# Antibody Fv designs against a DUF4258 domain protein

An N-terminal methionine marks the site on this target, a DUF4258 domain-containing protein from Planctomycetota. All structures and binding outcomes described here come from computational prediction, not from experiment.

Target sequence: MNLHDALIDWDEPDDENSNTGHIAEHGLTPDEVESALFDGDTTFDVSDSSGRPIAFGKTVTGRFIAIVFEVLNIADPLIVRPITAYEVSEPRK

Starting Fv: VH: QVQLQESGAEVMKPGASVKISCKATGYTFRSYSMEWVKQRPGHGLEWIGEINRKSGNTYYNEKFKGKATFTADTSSNTAYMQLSSLTSEDSAVYYCARMSFTNAYWGQGTTLTVSS VL: DIELTQSPATLSVTPGDSVSLSCRASQSISLFFHWYQQKSHESPRLLIKYATSLQSGIPSRFSGSGSGTDFTLSINSVETEDFGMYFCQQFLSRPYTFGGGTKLEIK

Predicted starting complex, target first:
């Protein structure tokens, strides 16, 4: 189960409190975050504290990341907004 | 648009194995996962598991571990499910499906009958 | 495993009636939830995606509501083509699971 065909809602990089800025603080690019969101092996969970969905996936650059996001629109087009993302330890198989 | 074509109905004896195919056409480049679902009359739908055809990773419902095995042939856009050690409990309709947040595409179903 | 419980098991109605079908999850699944219709001898068809969004090509008499654990499919003014089975599905975590179904039948 994946987010294929989603449009990703990114703020302008120079906006204060932008989501692009938040992921950049963790050394991640929008392209890396998108690659993990679109990966077919990416898993999902729900934050107990905020109720937001969380994705856990591997970037095309080989990093394993967590992505907190929102679904802004579900139907034509699917629109997803990353809130933050950061590298985490990949679980052992 | 997206179409999933399954192989034809099968009649099998107990203890045999069967391989069901699912050929995909018209799908998006990002969707590599194929789901497999079992439906027995009066029992609803059971998710068997899935294969990511790009990575080759497989995920099985615990109920079907050892029963079902997923493979894929990317050159022909075809996914396969093999069912082993067949019993009468395996008599069902089997679907392949592509499920996402926004869509679900289903094969036409493959009827498997296991009888003596 | 996340269990989905559908009720009622059977719903007998006359065309023109309005009905509601229930699906309850054993733990919160947020909006990671779909509704399907299945007519006799057909594959399931997606009706409502992500709990509340109407799938393209589905008549507007169908609607979905709820989040978390309690979900409702509503059919306003049932038509003869609507009779059949209805299934709910969670897709938050593996194994993905389906409800036992509700049969909508003519009274």
């Amino acid at each position: 189960m994946n987010l294929h065909d989603a449009l990703i809602d990114w703020d302008e990089p120079d906006d204060e409190n932008s989501n692009t800025g938040h992921i950049a603080e963790h050394g991640l690019t929008p392209d890396e975050v998108e690659s993990a969101l679109f990966d077919g092996d990416t898993t999902f969970d729900v934050s107990d504290s905020s109720g937001r969905p969380i994705a856990f996936g591997k970037t095309v650059t080989g990093r394993f990341i967590a992505i907190v996001f929102e679904v802004l629109n579900i139907a034509d087009p699917l629109i997803v907004r990353p809130i933050t993302a950061y590298e985490v330890s990949e679980p052992r198989k | 648009q997206v179409q999933l074509q399954e192989s034809g109905a099968e009649v099998m004896k107990p203890g045999a194995s069967v391989k069901i195919s699912c050929k995909a056409t018209g799908y998006t480049f990002r969707s590599y996962s194929m789901e497999w679902v079992k439906q027995r009359p009066g029992h609803g739908l059971e998710w068997i598991g899935e294969i990511n055809r790009k990575s080759g990773n497989t995920y099985y419902n615990e109920k079907f571990k050892g029963k079902a095995t997923f493979t894929a042939d990317t050159s022909s856009n075809t996914a396969y499910m093999q069912l082993s050690s067949l019993t009468s409990e395996d008599s069902a309709v089997y679907y392949c499906a592509r499920m996402s947040f926004t869509n679900a595409y289903w094969g036409q179903g493959t009827t498997l009958t296991v009888s003596s | 495993d996340i269990e989905l419980t559908q009720s009622p098991a059977t719903l007998s109605v006359t065309p023109g009636d309005s009905v509601s079908l229930s699906c309850r999850a054993s733990q919160s699944i947020s909006l990671f939830f779909h509704w399907y219709q299945q007519k006799s001898h057909e594959s399931p068809r997606l009706l409502i995606k992500y709990a509340t969004s109407l799938q393209s090509g589905i008549p507007s008499r169908f609607s979905g509501s709820g989040s978390g654990t309690d979900f409702t499919l509503s059919i306003n003014s049932v038509e003869t083509e609507d009779f059949g089975m209805y299934f709910c599905q969670q897709f938050l975590s593996r194994p993905y699971t389906f409800g036992g179904g509700t049969k909508l039948e003519i009274k």

Binder residues carry HC (heavy chain) or LC (light chain), and unprefixed residues belong to the target. Numbering is sequential along each chain. Each design is compared with the parent, the best design up to that point.

1. LC p.Lys49Phe replaces a framework lysine that only grazes target Ile74 and Ala75. Predicted affinity increases greatly, and this design becomes the parent. The ring packs against both residues, probably suiting this nonpolar loop better than a charged amine does. Elsewhere, HC Tyr32 gains a hydrogen bond to Asp5, while HC Arg30 leaves His4 and Phe38.

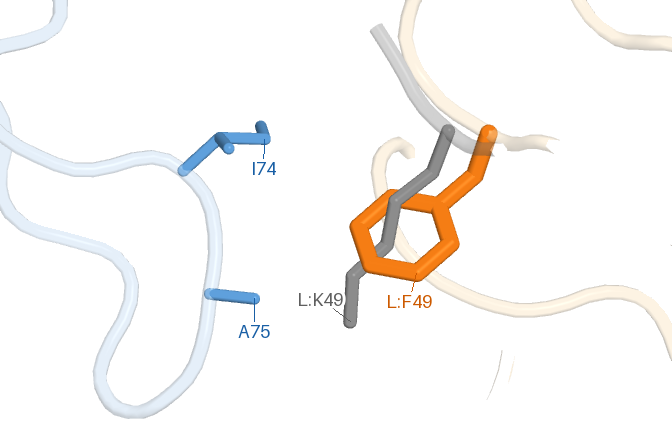
LC p.Lys49Phe beside Ile74 and Ala75, with the old side chain gray, the new one orange and target residues blue. Only one of the repeated predictions is pictured each time, with dashes for its possible hydrogen bonds; the text counts only contacts that most of the models share.

2. LC p.Tyr50Phe, p.Arg94Pro and p.Tyr96Glu come together. In the parent, LC Tyr50 rests on Val71 and Ile74, LC Arg94 hydrogen-bonds to the Gly40 backbone, and LC Tyr96 packs on Met1 and bonds to its backbone. The design is predicted to bind far worse, and the parent stays. No reliable pose emerges. Losing the arginine's donors and placing a charge beside the methionine are plausible causes, though neither is isolated.

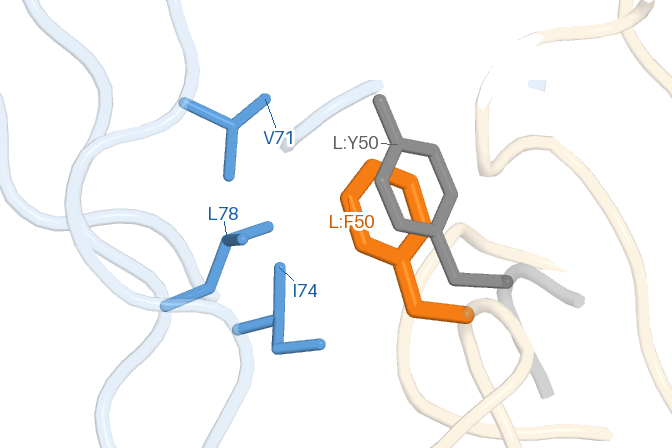
LC p.Tyr50Phe with Val71, Ile74 and Leu78.

3. HC p.Ser33Asn changes a CDR-H1 serine that hardly reaches Gly40. The swap is predicted to be advantageous and is kept. Asparagine packs on Gly40 and hydrogen-bonds to its backbone, while HC Asn52 gains a bond to Asp39. The longer amide seems to span a gap that serine cannot.

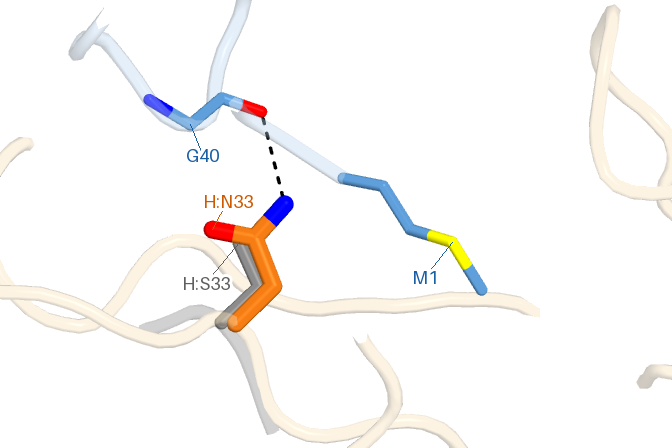
HC p.Ser33Asn with Met1 and Gly40.

4. This design combines HC p.Arg53Pro, p.Met99Phe and p.Thr102Ile. HC Arg53 has no lasting target contact, HC Met99 lies against Met1, and HC Thr102 against Ile74. It is predicted to bind better, so all three swaps carry forward. HC Ile102 reaches Asp5, Ile74 and Leu78, whereas HC Phe99 only brushes Met1 and the proline makes no steady contact. HC Phe101 trades Asn2 for Met1, and LC Tyr96 loses its backbone bond. Added nonpolar packing by the isoleucine may help, but the credit belongs to the set.

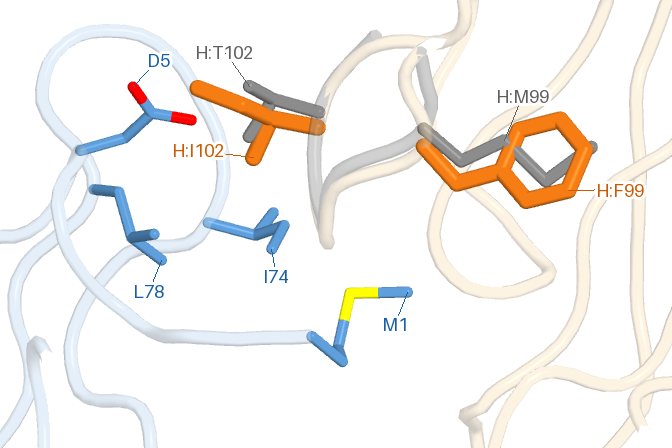
HC p.Thr102Ile and p.Met99Phe with Met1, Asp5, Ile74 and Leu78.

5. HC p.Asn33Gln joins LC p.Tyr50Phe and p.Tyr96Trp. The outgoing residues contact, respectively, Gly40, the Val71 and Ile74 pair, and Met1. Predicted affinity decreases sharply, and the swaps are dropped. Both new rings keep the old partners, and glutamine bonds to the backbones of Met1 and Gly40, but HC Asn52 loses Asp39 and Gly40. The larger side chains may crowd this region, although the contacts do not fully explain so large a drop.

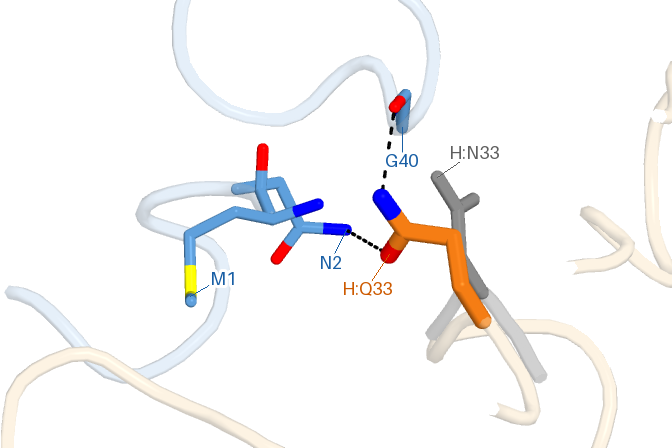
HC p.Asn33Gln with Met1, Asn2 and Gly40.

6. LC p.Ser53Arg lengthens a CDR-L2 residue that just skims Ile74. The swap is predicted to be damaging and is not kept. Arginine does pack on Ile74, so extra contact alone is not enough. Its charge may be poorly accommodated beside the nonpolar loop.

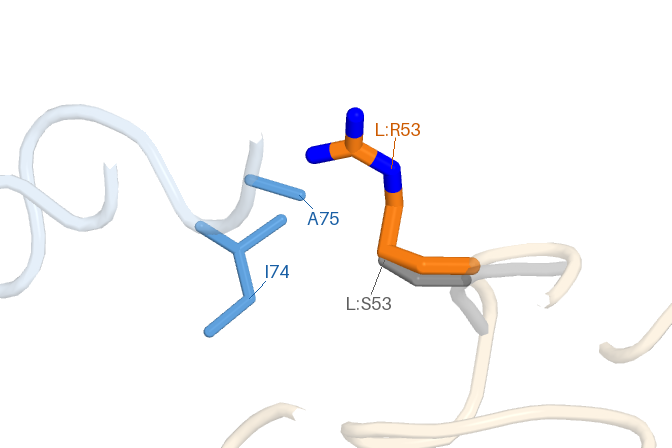
LC p.Ser53Arg with Ile74 and Ala75.

7. LC p.Tyr50Asp replaces the ring lying on Val71 and Ile74. The design is predicted to bind worse, leaving the parent in place. Aspartate scarcely meets Ile74, HC Phe101 shifts from Met1 and Phe44 to Val71 and Leu78, and LC Leu31 replaces LC Phe32 on Pro53. A short, charged side chain probably covers this hydrophobic patch poorly.

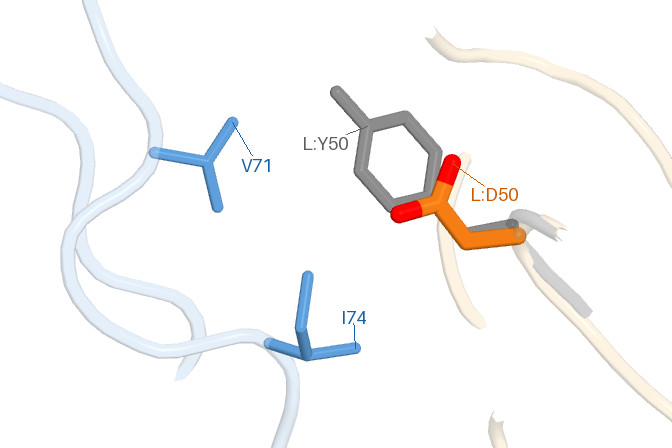
LC p.Tyr50Asp with Val71 and Ile74.

8. LC p.Tyr50Glu puts a longer acid in place of the same tyrosine over Val71 and Ile74. Predicted affinity decreases, and the tyrosine stays. Glutamate packs on Ile74 but misses Val71, and HC Ile102 loses Ile74. New contacts by HC Phe101 and a restored bond from LC Tyr96 to Met1 apparently do not make up for the missing ring.

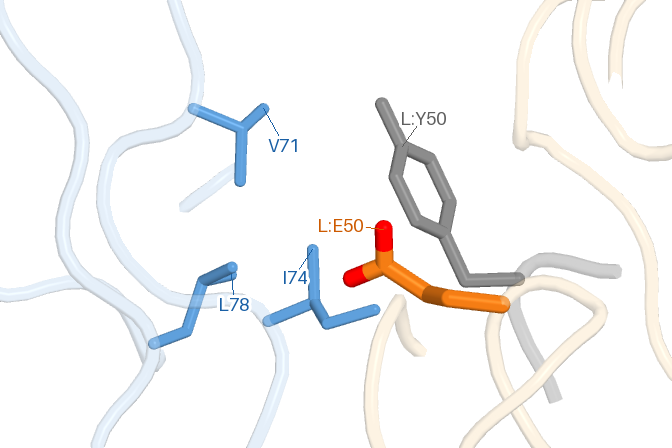
LC p.Tyr50Glu with Val71, Ile74 and Leu78.

9. HC p.Ser31Thr adds a methyl group to a residue that packs on His4 and bonds to Asn2 through its own backbone. The swap is predicted to be tolerated, with no clear gain, so the parent stands. Threonine keeps both contacts, though HC Tyr32 slips off His4. A backbone bond would be expected to survive such a small change.

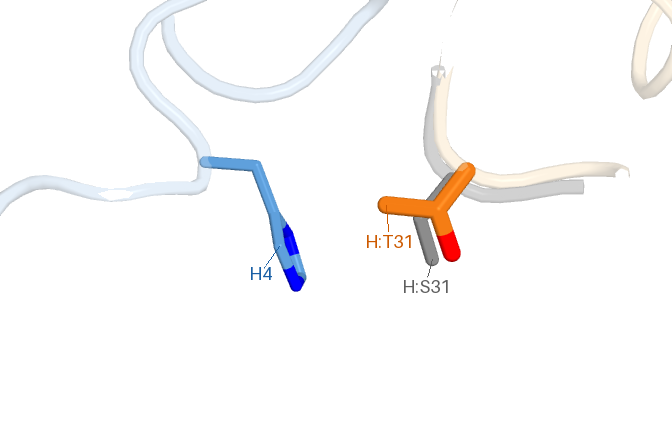
HC p.Ser31Thr with His4.

10. HC p.Asn33Ser and p.Phe99Met restore starting residues, alongside HC p.Pro53Leu. In the parent, HC Asn33 bonds to Gly40, HC Phe99 brushes Met1, and HC Pro53 has no steady partner. This design is predicted to bind much worse and is set aside. Methionine packs on Met1 again and leucine finds no partner, while serine loses the Gly40 bond. That loss agrees with design 3, but the other swaps may contribute.

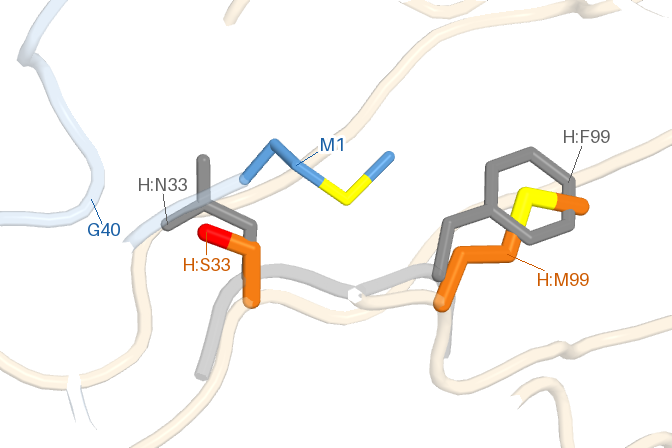
HC p.Asn33Ser and p.Phe99Met with Met1 and Gly40.

11. HC p.Ser31Asn, p.Tyr32Phe and p.Ser55Asp arrive together. HC Ser31 contacts Asn2 and His4, HC Tyr32 packs on His4 and Asp5 and bonds to the latter, and HC Ser55 bonds to Asp41. The combination is predicted to be damaging and is discarded. Asparagine adds a bond to His4, but phenylalanine cannot bond to Asp5. The new aspartate sits near Asp39 and Asp41, and HC Asn52 loses its packing on Gly40 and Asp41. Charge repulsion is a likely contributor.

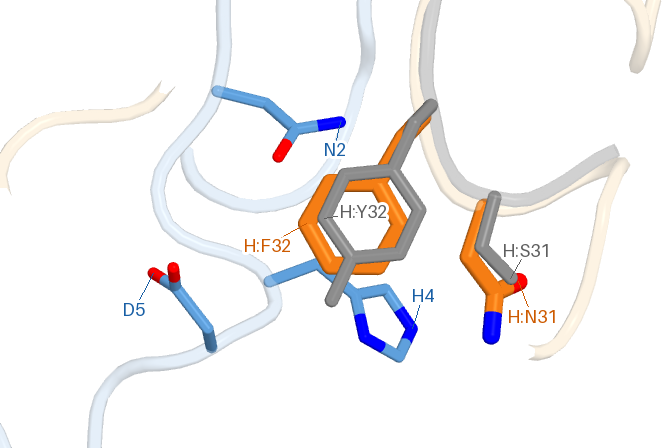
HC p.Tyr32Phe and p.Ser31Asn with Asn2, His4 and Asp5.

12. HC p.Ser100Thr alters a CDR-H3 serine that hydrogen-bonds to Asp5. Predicted affinity is essentially unchanged, and the parent is retained. Threonine makes only glancing contact with Met1 and Asp5, and LC Tyr96 comes off Met1. The serine's bond therefore seems to matter little.

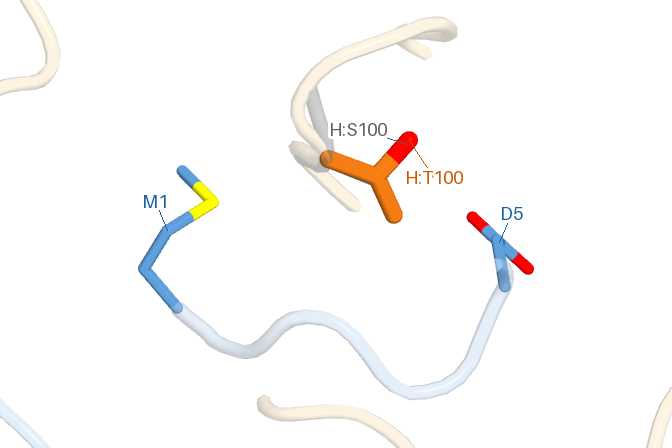
HC p.Ser100Thr with Met1 and Asp5.

13. LC p.Phe32Glu, p.Phe49Asp and p.Ser53Met are made at once. LC Phe32 covers Phe44 and Pro53, LC Phe49 covers Ile74 and Ala75, and LC Ser53 skims Ile74. Predicted affinity falls steeply, so the parent continues. The model cannot place this design with confidence. Two acids replacing rings on hydrophobic surfaces is the probable cause, though the swaps are not separated.

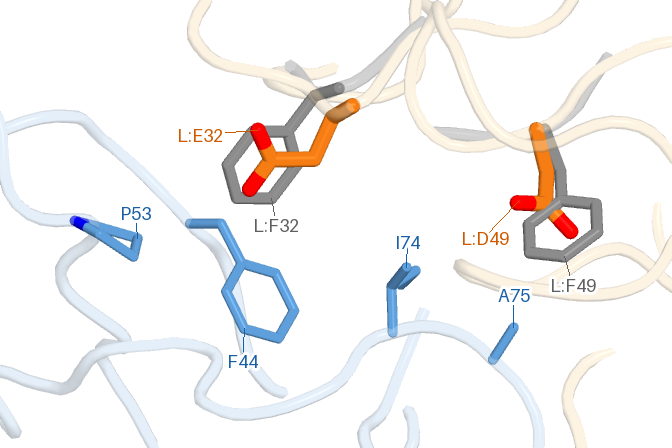
LC p.Phe32Glu and p.Phe49Asp, overlaid on the parent's pose, with Phe44, Pro53, Ile74 and Ala75.

14. HC p.Asn52His changes a CDR-H2 residue that bonds to Asp39 and Asp41 and packs on Gly40 and Asp41. The swap is predicted to be severely damaging and is rejected. No dependable binding pose is found. The bulkier imidazole may be unable to reproduce the amide's fit against this loop.

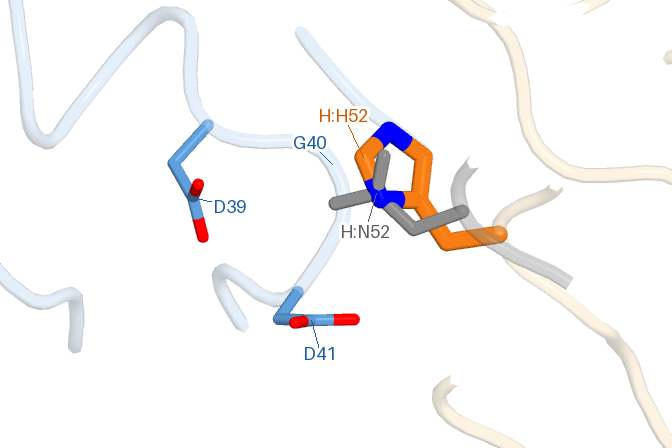
HC p.Asn52His with Asp39, Gly40 and Asp41.

15. LC p.Tyr50Ile puts a branched aliphatic side chain where the ring meets Val71 and Ile74. The design is predicted to bind worse and is not carried forward. As with glutamate, only Ile74 is reached, and HC Ile102 loses its own contact there. Since a nonpolar replacement also falls short, the ring's reach and shape probably matter as well as charge.

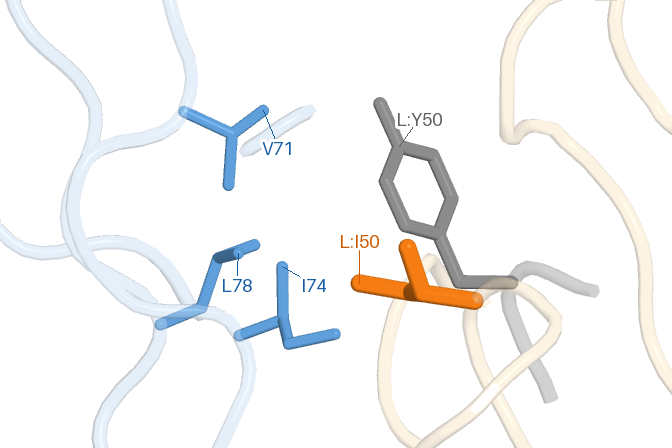
LC p.Tyr50Ile with Val71, Ile74 and Leu78.

16. HC p.Tyr32Arg replaces the tyrosine that packs on His4 and Asp5 and bonds to Asp5. Predicted affinity decreases, and the parent remains. Arginine keeps His4 and forms a salt bridge with Asp5, but neither it nor HC Ile102 packs on that aspartate. The charge pair seems not to repay the lost packing.

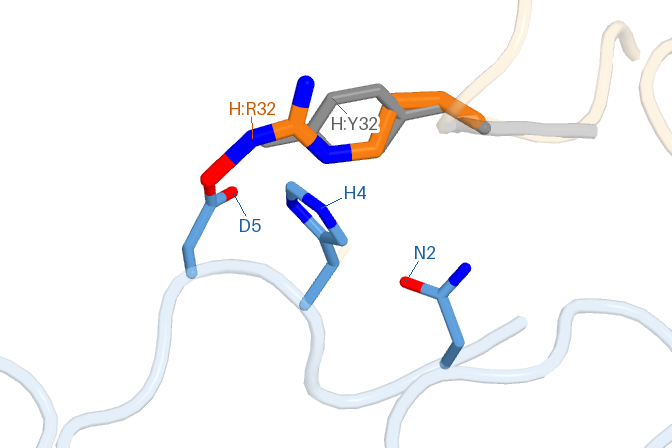
HC p.Tyr32Arg with Asn2, His4 and Asp5.

Design 4 is the best overall, with a confidently modelled interface, and is predicted to bind far better than the starting Fv. It carries LC p.Lys49Phe and HC p.Ser33Asn, p.Arg53Pro, p.Met99Phe and p.Thr102Ile.

Final Fv: VH: QVQLQESGAEVMKPGASVKISCKATGYTFRSYNMEWVKQRPGHGLEWIGEINPKSGNTYYNEKFKGKATFTADTSSNTAYMQLSSLTSEDSAVYYCARFSFINAYWGQGTTLTVSS VL: DIELTQSPATLSVTPGDSVSLSCRASQSISLFFHWYQQKSHESPRLLIFYATSLQSGIPSRFSGSGSGTDFTLSINSVETEDFGMYFCQQFLSRPYTFGGGTKLEIK

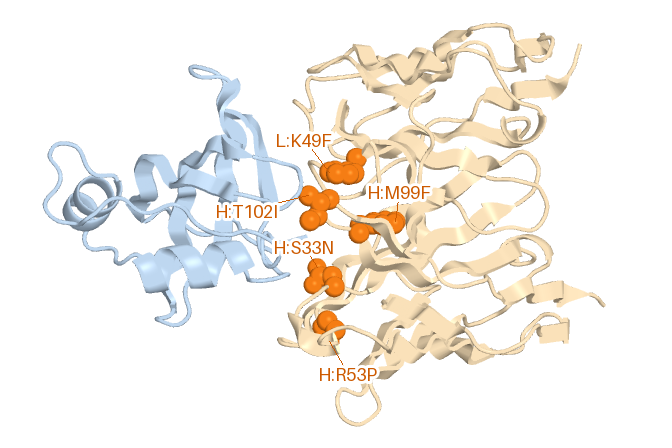
The final complex, with the target pale blue, the binder pale orange and side chains that differ from the start as orange spheres.

The predictions favor aromatic cover for the target's hydrophobic surfaces, especially LC Phe49 on Ile74 and Ala75, and LC Tyr50 on Val71 and Ile74. HC Ile102 adds nonpolar packing on Ile74 and Leu78, and LC Phe32 covers Phe44 and Pro53. HC Phe101, LC Phe91 and LC Tyr96 surround Met1, although their individual contributions are untested.

Along the Asp39 to Asp41 loop, the predictions favor compact, neutral hydrogen-bond donors, notably HC Asn33 and HC Asn52, supported by HC Ser55. Beside His4 and Asp5, tyrosine is preferred to arginine at HC 32, while HC 31 and HC 100 accept serine or threonine. The changes to avoid are charges against the hydrophobic patch, loss of the ring at LC 50, extra bulk at HC 52 and, probably, an acid facing the acidic loop.